Scientist: What surface does this 74-residue minibinder cover?

Colleague: It lies across strands, loops and a helix of a bacterial YgiT-type zinc finger domain-containing protein, where aromatic and charged side chains mix. All structures and binding outcomes here are computed, not measured.

Scientist: The target sequence is: MTRRYPKCHFCEGRVAEQRITVDYRWGEDLVAILKNVPAGVCEVCGEQYFKAQVVKAMEREARSRTKPKEMQTVPVRELKVA

The starting binder is: GGYVLYVSIRRIGGRWVIVAVTAEPDDDDDDADEDSFAENAAFLARLLAESAKQTPDPRAEKAFEKFLEIIRNR

The two are predicted to dock like this:
Amino acid sequence: MTRRYPKCHFCEGRVAEQRITVDYRWGEDLVAILKNVPAGVCEVCGEQYFKAQVVKAMEREARSRTKPKEMQTVPVRELKVA
Amino acid sequence: GGYVLYVSIRRIGGRWVIVAVTAEPDDDDDDADEDSFAENAAFLARLLAESAKQTPDPRAEKAFEKFLEIIRNR
């Protein structure tokens, strides 16, 4: 019901709740793409804030062994400059 | 009431890094009891330690220190 987020830590801007898509990574590995994640987004600088319980849920979903609703294929390429 | 922990996460060097931690009172959240807070705090402690090790960044170091301060003063 009350969905207040703190003011932005970096710029003190207003932080408003949105539902966003997150590329969940652990280290350098992309583990999952998580949709419909509740997050506070700073209206001035774009910084994203998550409740700890939301981060726990994201890790649980990213590590789930159940069949995901969809899979995406992403090319992996190496840059060939010095 | 209880406290809700919030984190800010940035992509640094191709990785997600926790760069800020804040605690706010939450009168409406039944998960604010001691067991729920302790579970969330333990989870964040692990993530913060791993994030700081993988990507050395002054903001990540400050976030970890802020987290410890919050836990001590709770």

What do I9K, D28H, N40Y and F43K do?

Colleague: Binder I9 touches target Q48 and F50, N40 and F43 meet the target helix, and D28 has no steady partner. Predicted affinity is far lower, with no reliable placement. Charging two hydrophobic contacts may be responsible.

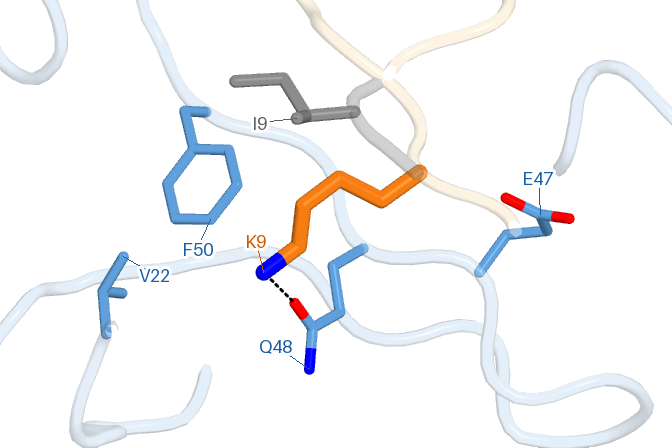
I9K near target Q48 and F50, with the old side chain gray, the new orange and target residues blue. In every panel, a dashed line is a polar contact in that particular model; only those that persist from model to model count as bonds in the text.

Scientist: And Y6F, S8N and W16N?

Colleague: Binder Y6 contacts target R4, Y5, P6 and K51; S8 meets target E47 through Y49; W16 meets target D23 and R25. The modelled interface improves, making this the best design so far and the base for further mutations. F6 loses a hydrogen bond to target R4, but N8 adds target F10, and N16 gains target W26 and a backbone bond to R25. Any of the three could contribute.

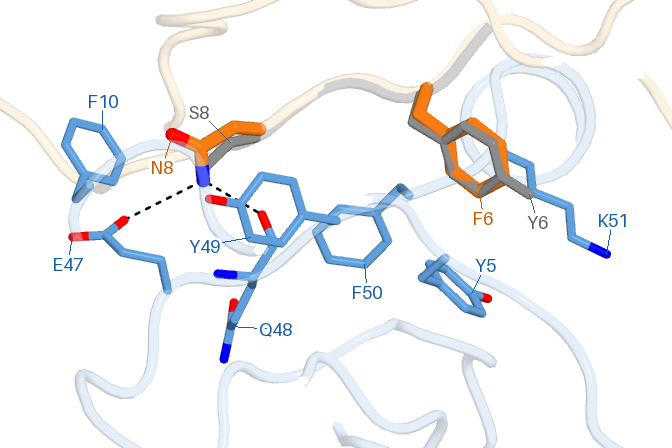
Y6F and S8N near target Y5, F10 and E47.

Scientist: What about L5K, F6Y, N16S and D27W?

Colleague: Binder L5 pairs with target A52, F6 rests against target P6, N16 bonds to target D23 and R25, and D27 grazes the target's N-terminus. The design is predicted to bind far more weakly. Its placement is uncertain, leaving the cause unclear.

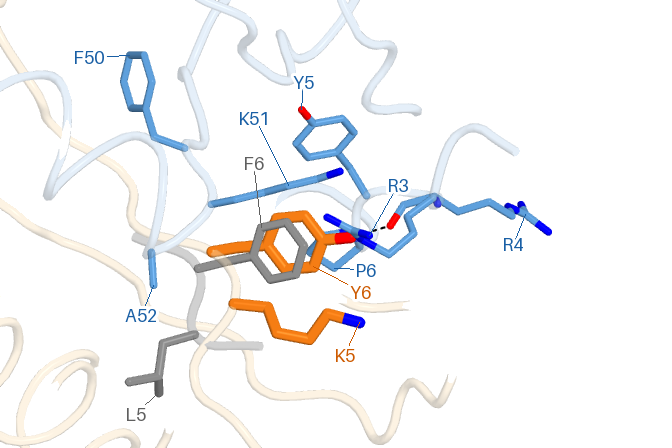
F6Y and L5K near target P6 and A52.

Scientist: V4M, D33A and Q54R?

Colleague: The original residues touch target K51, Q53 (faintly) and G27, respectively. Predicted affinity is lower. M4 keeps its partner, A33 has none, and R54 shifts to target W26, none of which clearly explains the loss.

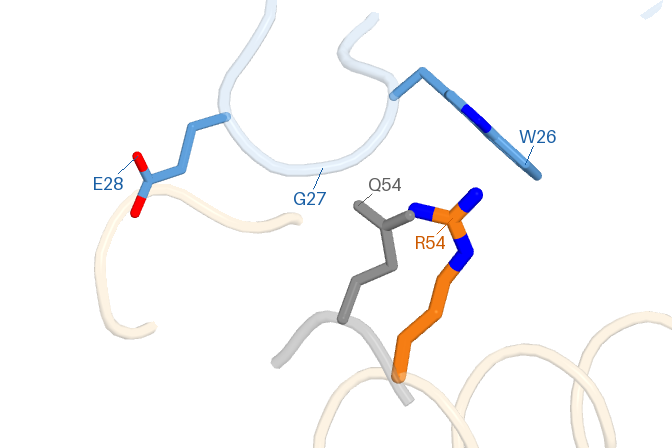
Q54R near target W26 and G27.

Scientist: How about V7W, V17F and D33T?

Colleague: Binder V7 pairs with and leans against target F50, while V17 and D33 brush target W26 and Q53. The set is predicted to be very damaging, with no dependable complex. Larger side chains may crowd the strand pairing.

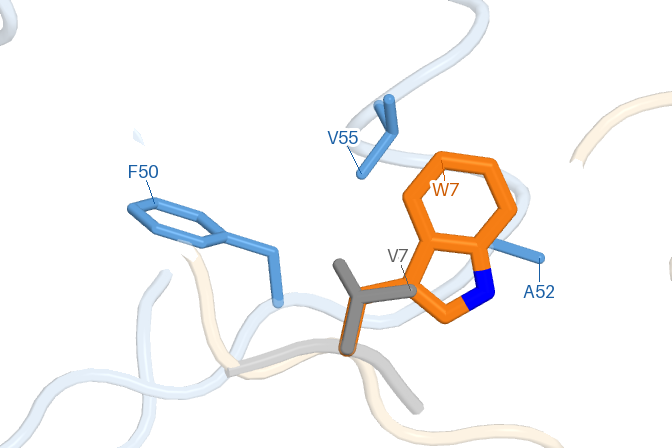
V7W near target F50 and V55.

Scientist: L5F, F6L and N8R?

Colleague: Binder L5 pairs with target A52, F6 covers target Y5, P6 and K51, and N8 hydrogen-bonds to target E47 and the Q48 backbone. The modelled interface deteriorates sharply. R8 forms a salt bridge with target E47 but loses the Q48 bond, possibly a poor exchange.

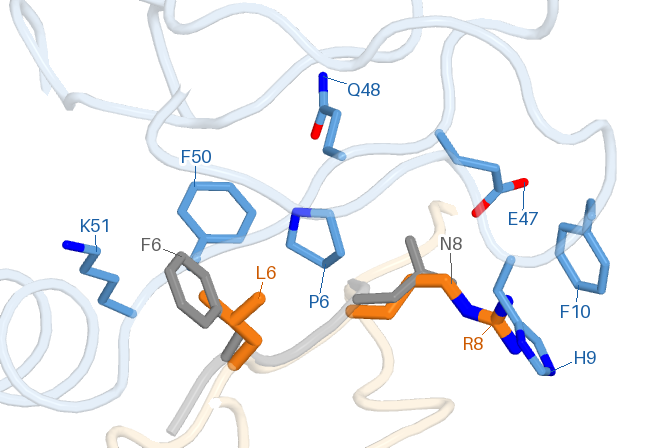
N8R and F6L near target E47, Q48 and P6.

Scientist: What happens with N8K, R11F, N16R and D35E?

Colleague: Both binder asparagines bond to target backbone, R11 sits near target R25, and D35 lacks a partner. Predicted affinity is much lower. K8 bridges to target E47, F11 grazes target R25, and R16 bonds to target Y24. Losing the asparagines' bonds may outweigh any relief of charge repulsion.

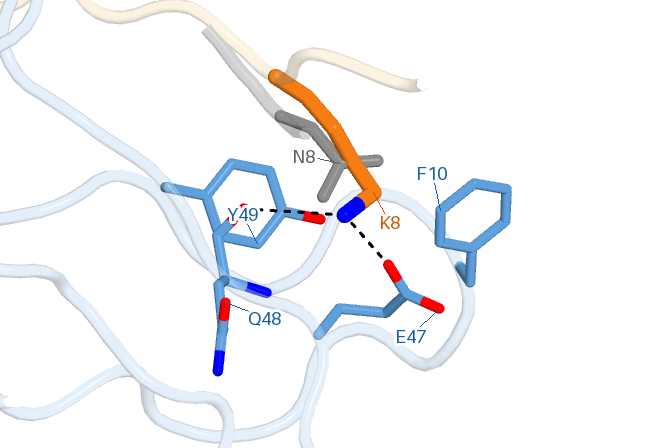
N8K near target F10 and E47.

Scientist: N8L, I9F and D33S?

Colleague: Binder N8 bonds to target E47 and Q48, I9 touches target W26 and F50 and pairs with Q48, and D33 brushes target Q53. This design is predicted to bind more weakly. L8 still packs and F9 reaches target V55, but both positions lose their hydrogen bonds, which packing apparently cannot replace.

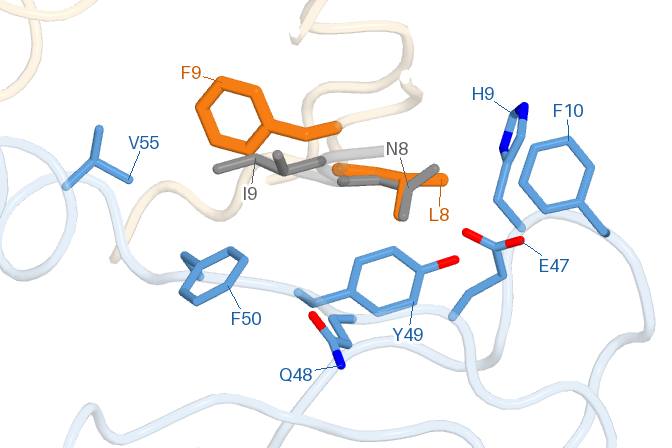
N8L and I9F near target Q48, F50 and V55.

Scientist: And I9M, R11L, N16P and V17Q?

Colleague: Binder I9 pairs with target Q48, and the others lie along target D23, R25 and W26. The mutations are predicted to be highly damaging, and no trustworthy arrangement emerges. Proline lacks a backbone hydrogen-bond donor and may disrupt the second strand.

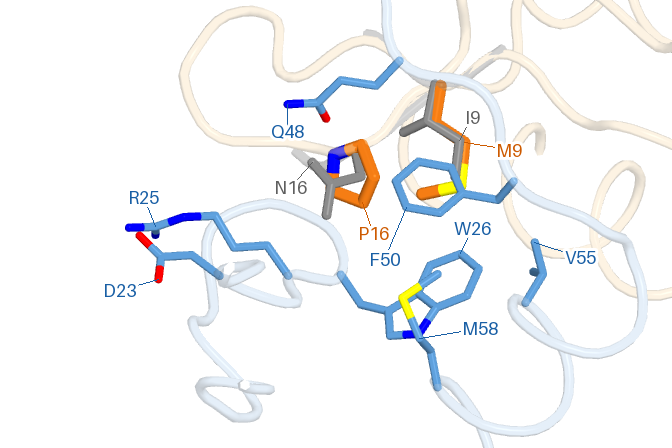
I9M and N16P near target F50 and R25.

Scientist: F6M, R10W, G14Y and D33S?

Colleague: Binder F6 covers target P6, R10 forms a salt bridge with target E47, and G14 and D33 skim target R25 and Q53. The modelled interface deteriorates greatly. M6 keeps its contacts and Y14 reaches target E28, but W10 trades the salt bridge for a hydrogen bond, a plausible cost.

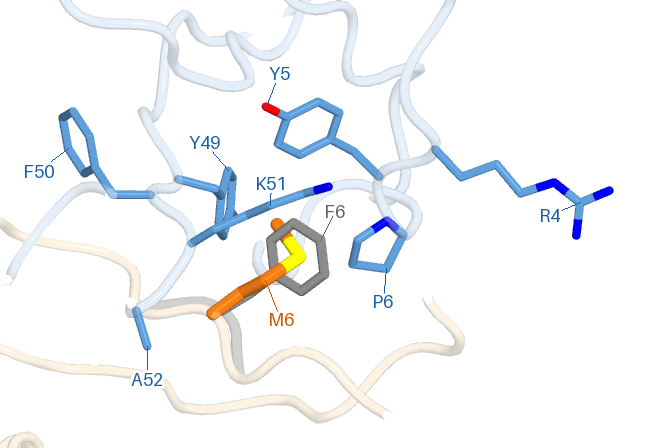
F6M near target Y5, P6 and K51.

Scientist: What about N16K, D33N and L47I?

Colleague: Binder N16 bonds to target D23 and R25, D33 grazes target Q53, and L47 rests on target W26. Predicted affinity drops. K16 makes only glancing contacts, and both it and I47 leave target W26, probably loosening this edge.

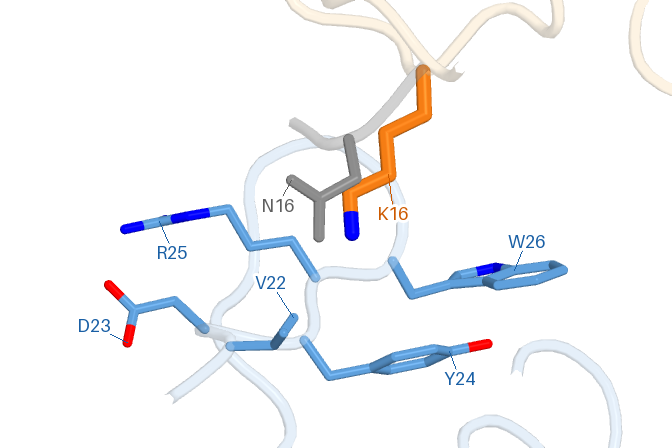
N16K near target D23, R25 and W26.

Scientist: V7F, R10F and D33Q?

Colleague: Binder V7 sits on target F50, R10 meets target F10 and E47, and D33 skims target Q53. Binding is predicted to be much weaker. F7 adds target V55, but the salt bridge disappears and binder L44 leaves target A52. Both bulk and lost charge may matter.

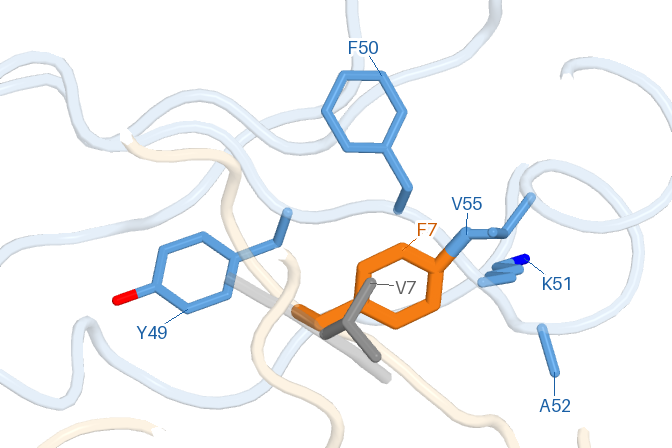
V7F near target F50, A52 and V55.

Scientist: How do F6M, E24F and E39Q fare?

Colleague: Binder F6 and E24 share target P6, and E39 brushes target K56. The mutations are predicted to be tolerated, with affinity about unchanged, and are not kept. M6 adds target Y49 and F50 while F24 retains target P6, suggesting an accommodating patch.

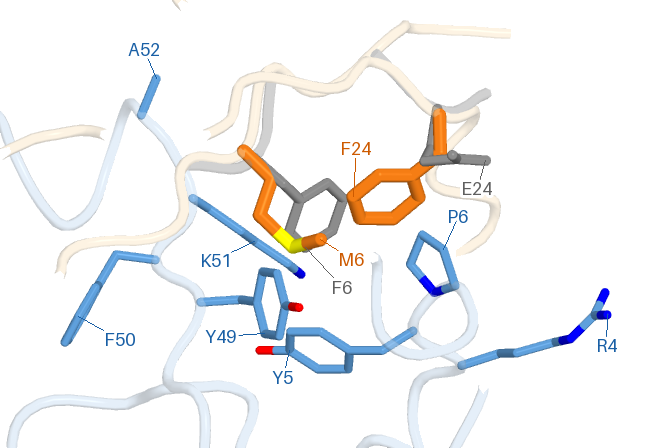
F6M and E24F near target P6 and Y49.

Scientist: L5W, F6W, D27Q and L47V?

Colleague: The original residues touch target A52, P6, R4 (lightly) and W26, respectively. Predicted affinity holds roughly level, so the best design so far stands. W5 keeps the backbone pairing and W6 bonds to target R4, perhaps offsetting the contacts lost by binder Q27 and V47.

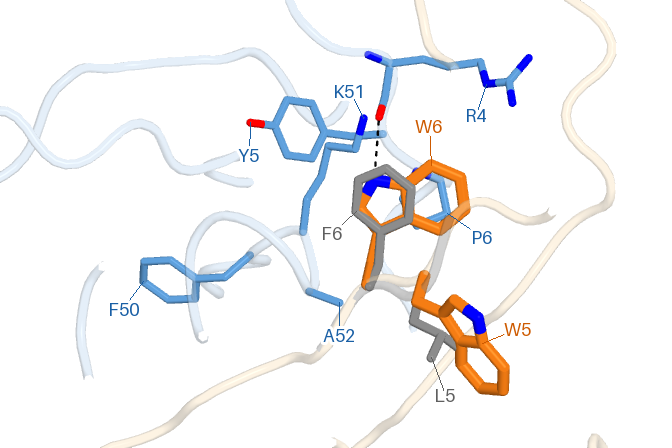
F6W and L5W near target R4, P6 and A52.

Scientist: And V4D, N16W and D35P?

Colleague: Binder V4 touches target K51, N16 meets target D23, R25 and W26, and D35 has no steady contact. The modelled interface deteriorates markedly. D4 gains a salt bridge to target K51, but W16 loses target W26 and the R25 backbone bond. That loss, or proline in the binder's helix, could be responsible.

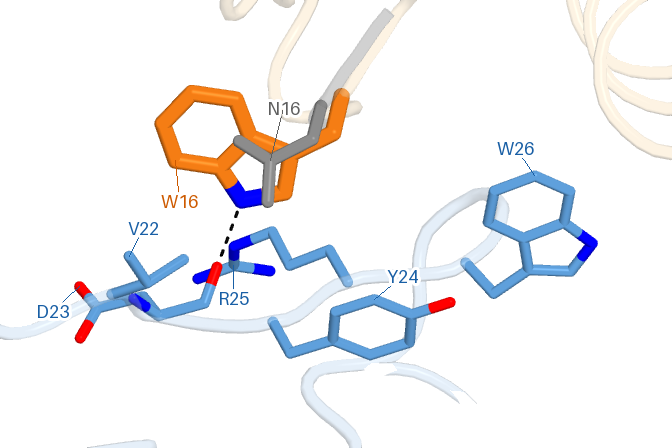
N16W near target D23 and R25.

Scientist: V7M, N16H, T22G and L47A?

Colleague: Binder V7 pairs with target F50, N16 and L47 share target W26, and T22 grazes target P6. Predicted affinity is far lower, with no credible docking. Methionine may crowd the pairing, and glycine may destabilize the second strand.

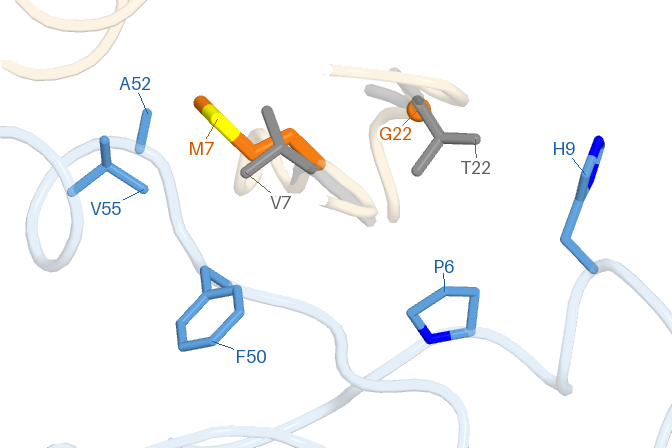
V7M and T22G near target F50 and P6.

Scientist: What about L5Q, I18M and Q54M?

Colleague: The original residues meet target A52, W26 and G27, respectively. This combination is predicted to be severely damaging. Q5 gains a hydrogen bond to target R3, but binder V4, V7 and E24 lose packing against target K51, F50 and P6, suggesting a shifted sheet.

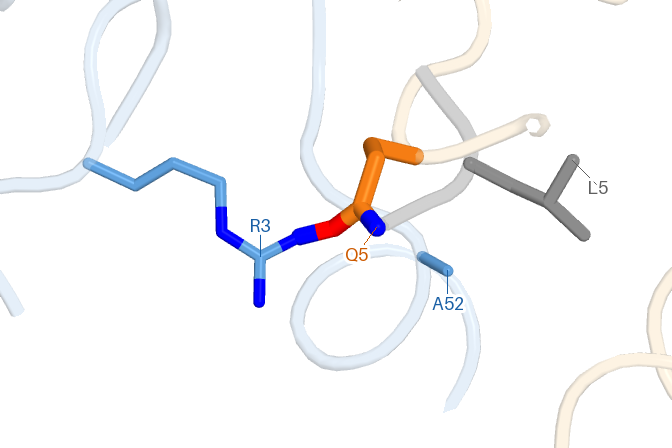
L5Q near target R3 and A52.

Scientist: A20E, T22E, E24V and D30P?

Colleague: Binder A20 grazes target H9, T22 and E24 lie by target P6, and D30 has no steady partner. The design is predicted to bind more tightly, and all four mutations stay. E20 hydrogen-bonds to target H9, E22 and V24 rest against target P6, and binder F6 adds target R4 and F50. Fuller coverage of this target loop probably helps, though no mutation is isolated.

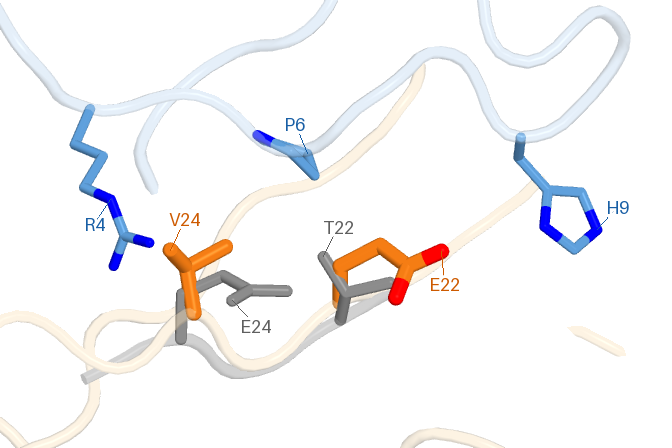
T22E and E24V near target P6 and H9.

Scientist: Which design is best overall?

Colleague: The one combining Y6F, S8N, W16N, A20E, T22E, E24V and D30P. Its predicted affinity is far higher than the start's, and its interface is confidently modelled: GGYVLFVNIRRIGGRNVIVEVEAVPDDDDPDADEDSFAENAAFLARLLAESAKQTPDPRAEKAFEKFLEIIRNR

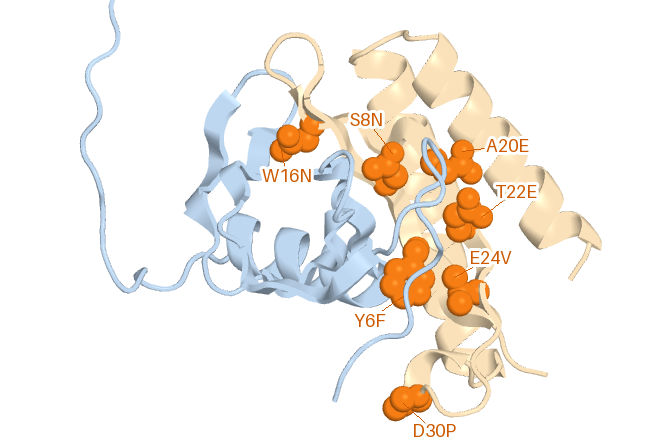
The final complex, with the target pale blue, the binder pale orange and mutated side chains as orange spheres.

Scientist: So what does this target want from a binder?

Colleague: The predictions favor a strand whose positions 5, 7 and 9 pair with the backbone of target A52, F50 and Q48. They favor a sizeable hydrophobic residue at binder position 6, compact branched V7 and I9, asparagines at 8 and 16 for bonding to target backbone, and R10 opposite target E47. Around that core, binder E20 meets target H9, E22 and V24 cover target P6, and N40, F43 and L44 hold the target helix.

Because the mutations come in groups, each preference is an inference. Still, the predictions argue against enlarging binder positions 7 or 9, placing aromatics at 10, or giving up hydrogen bonds to target backbone for extra packing or a salt bridge.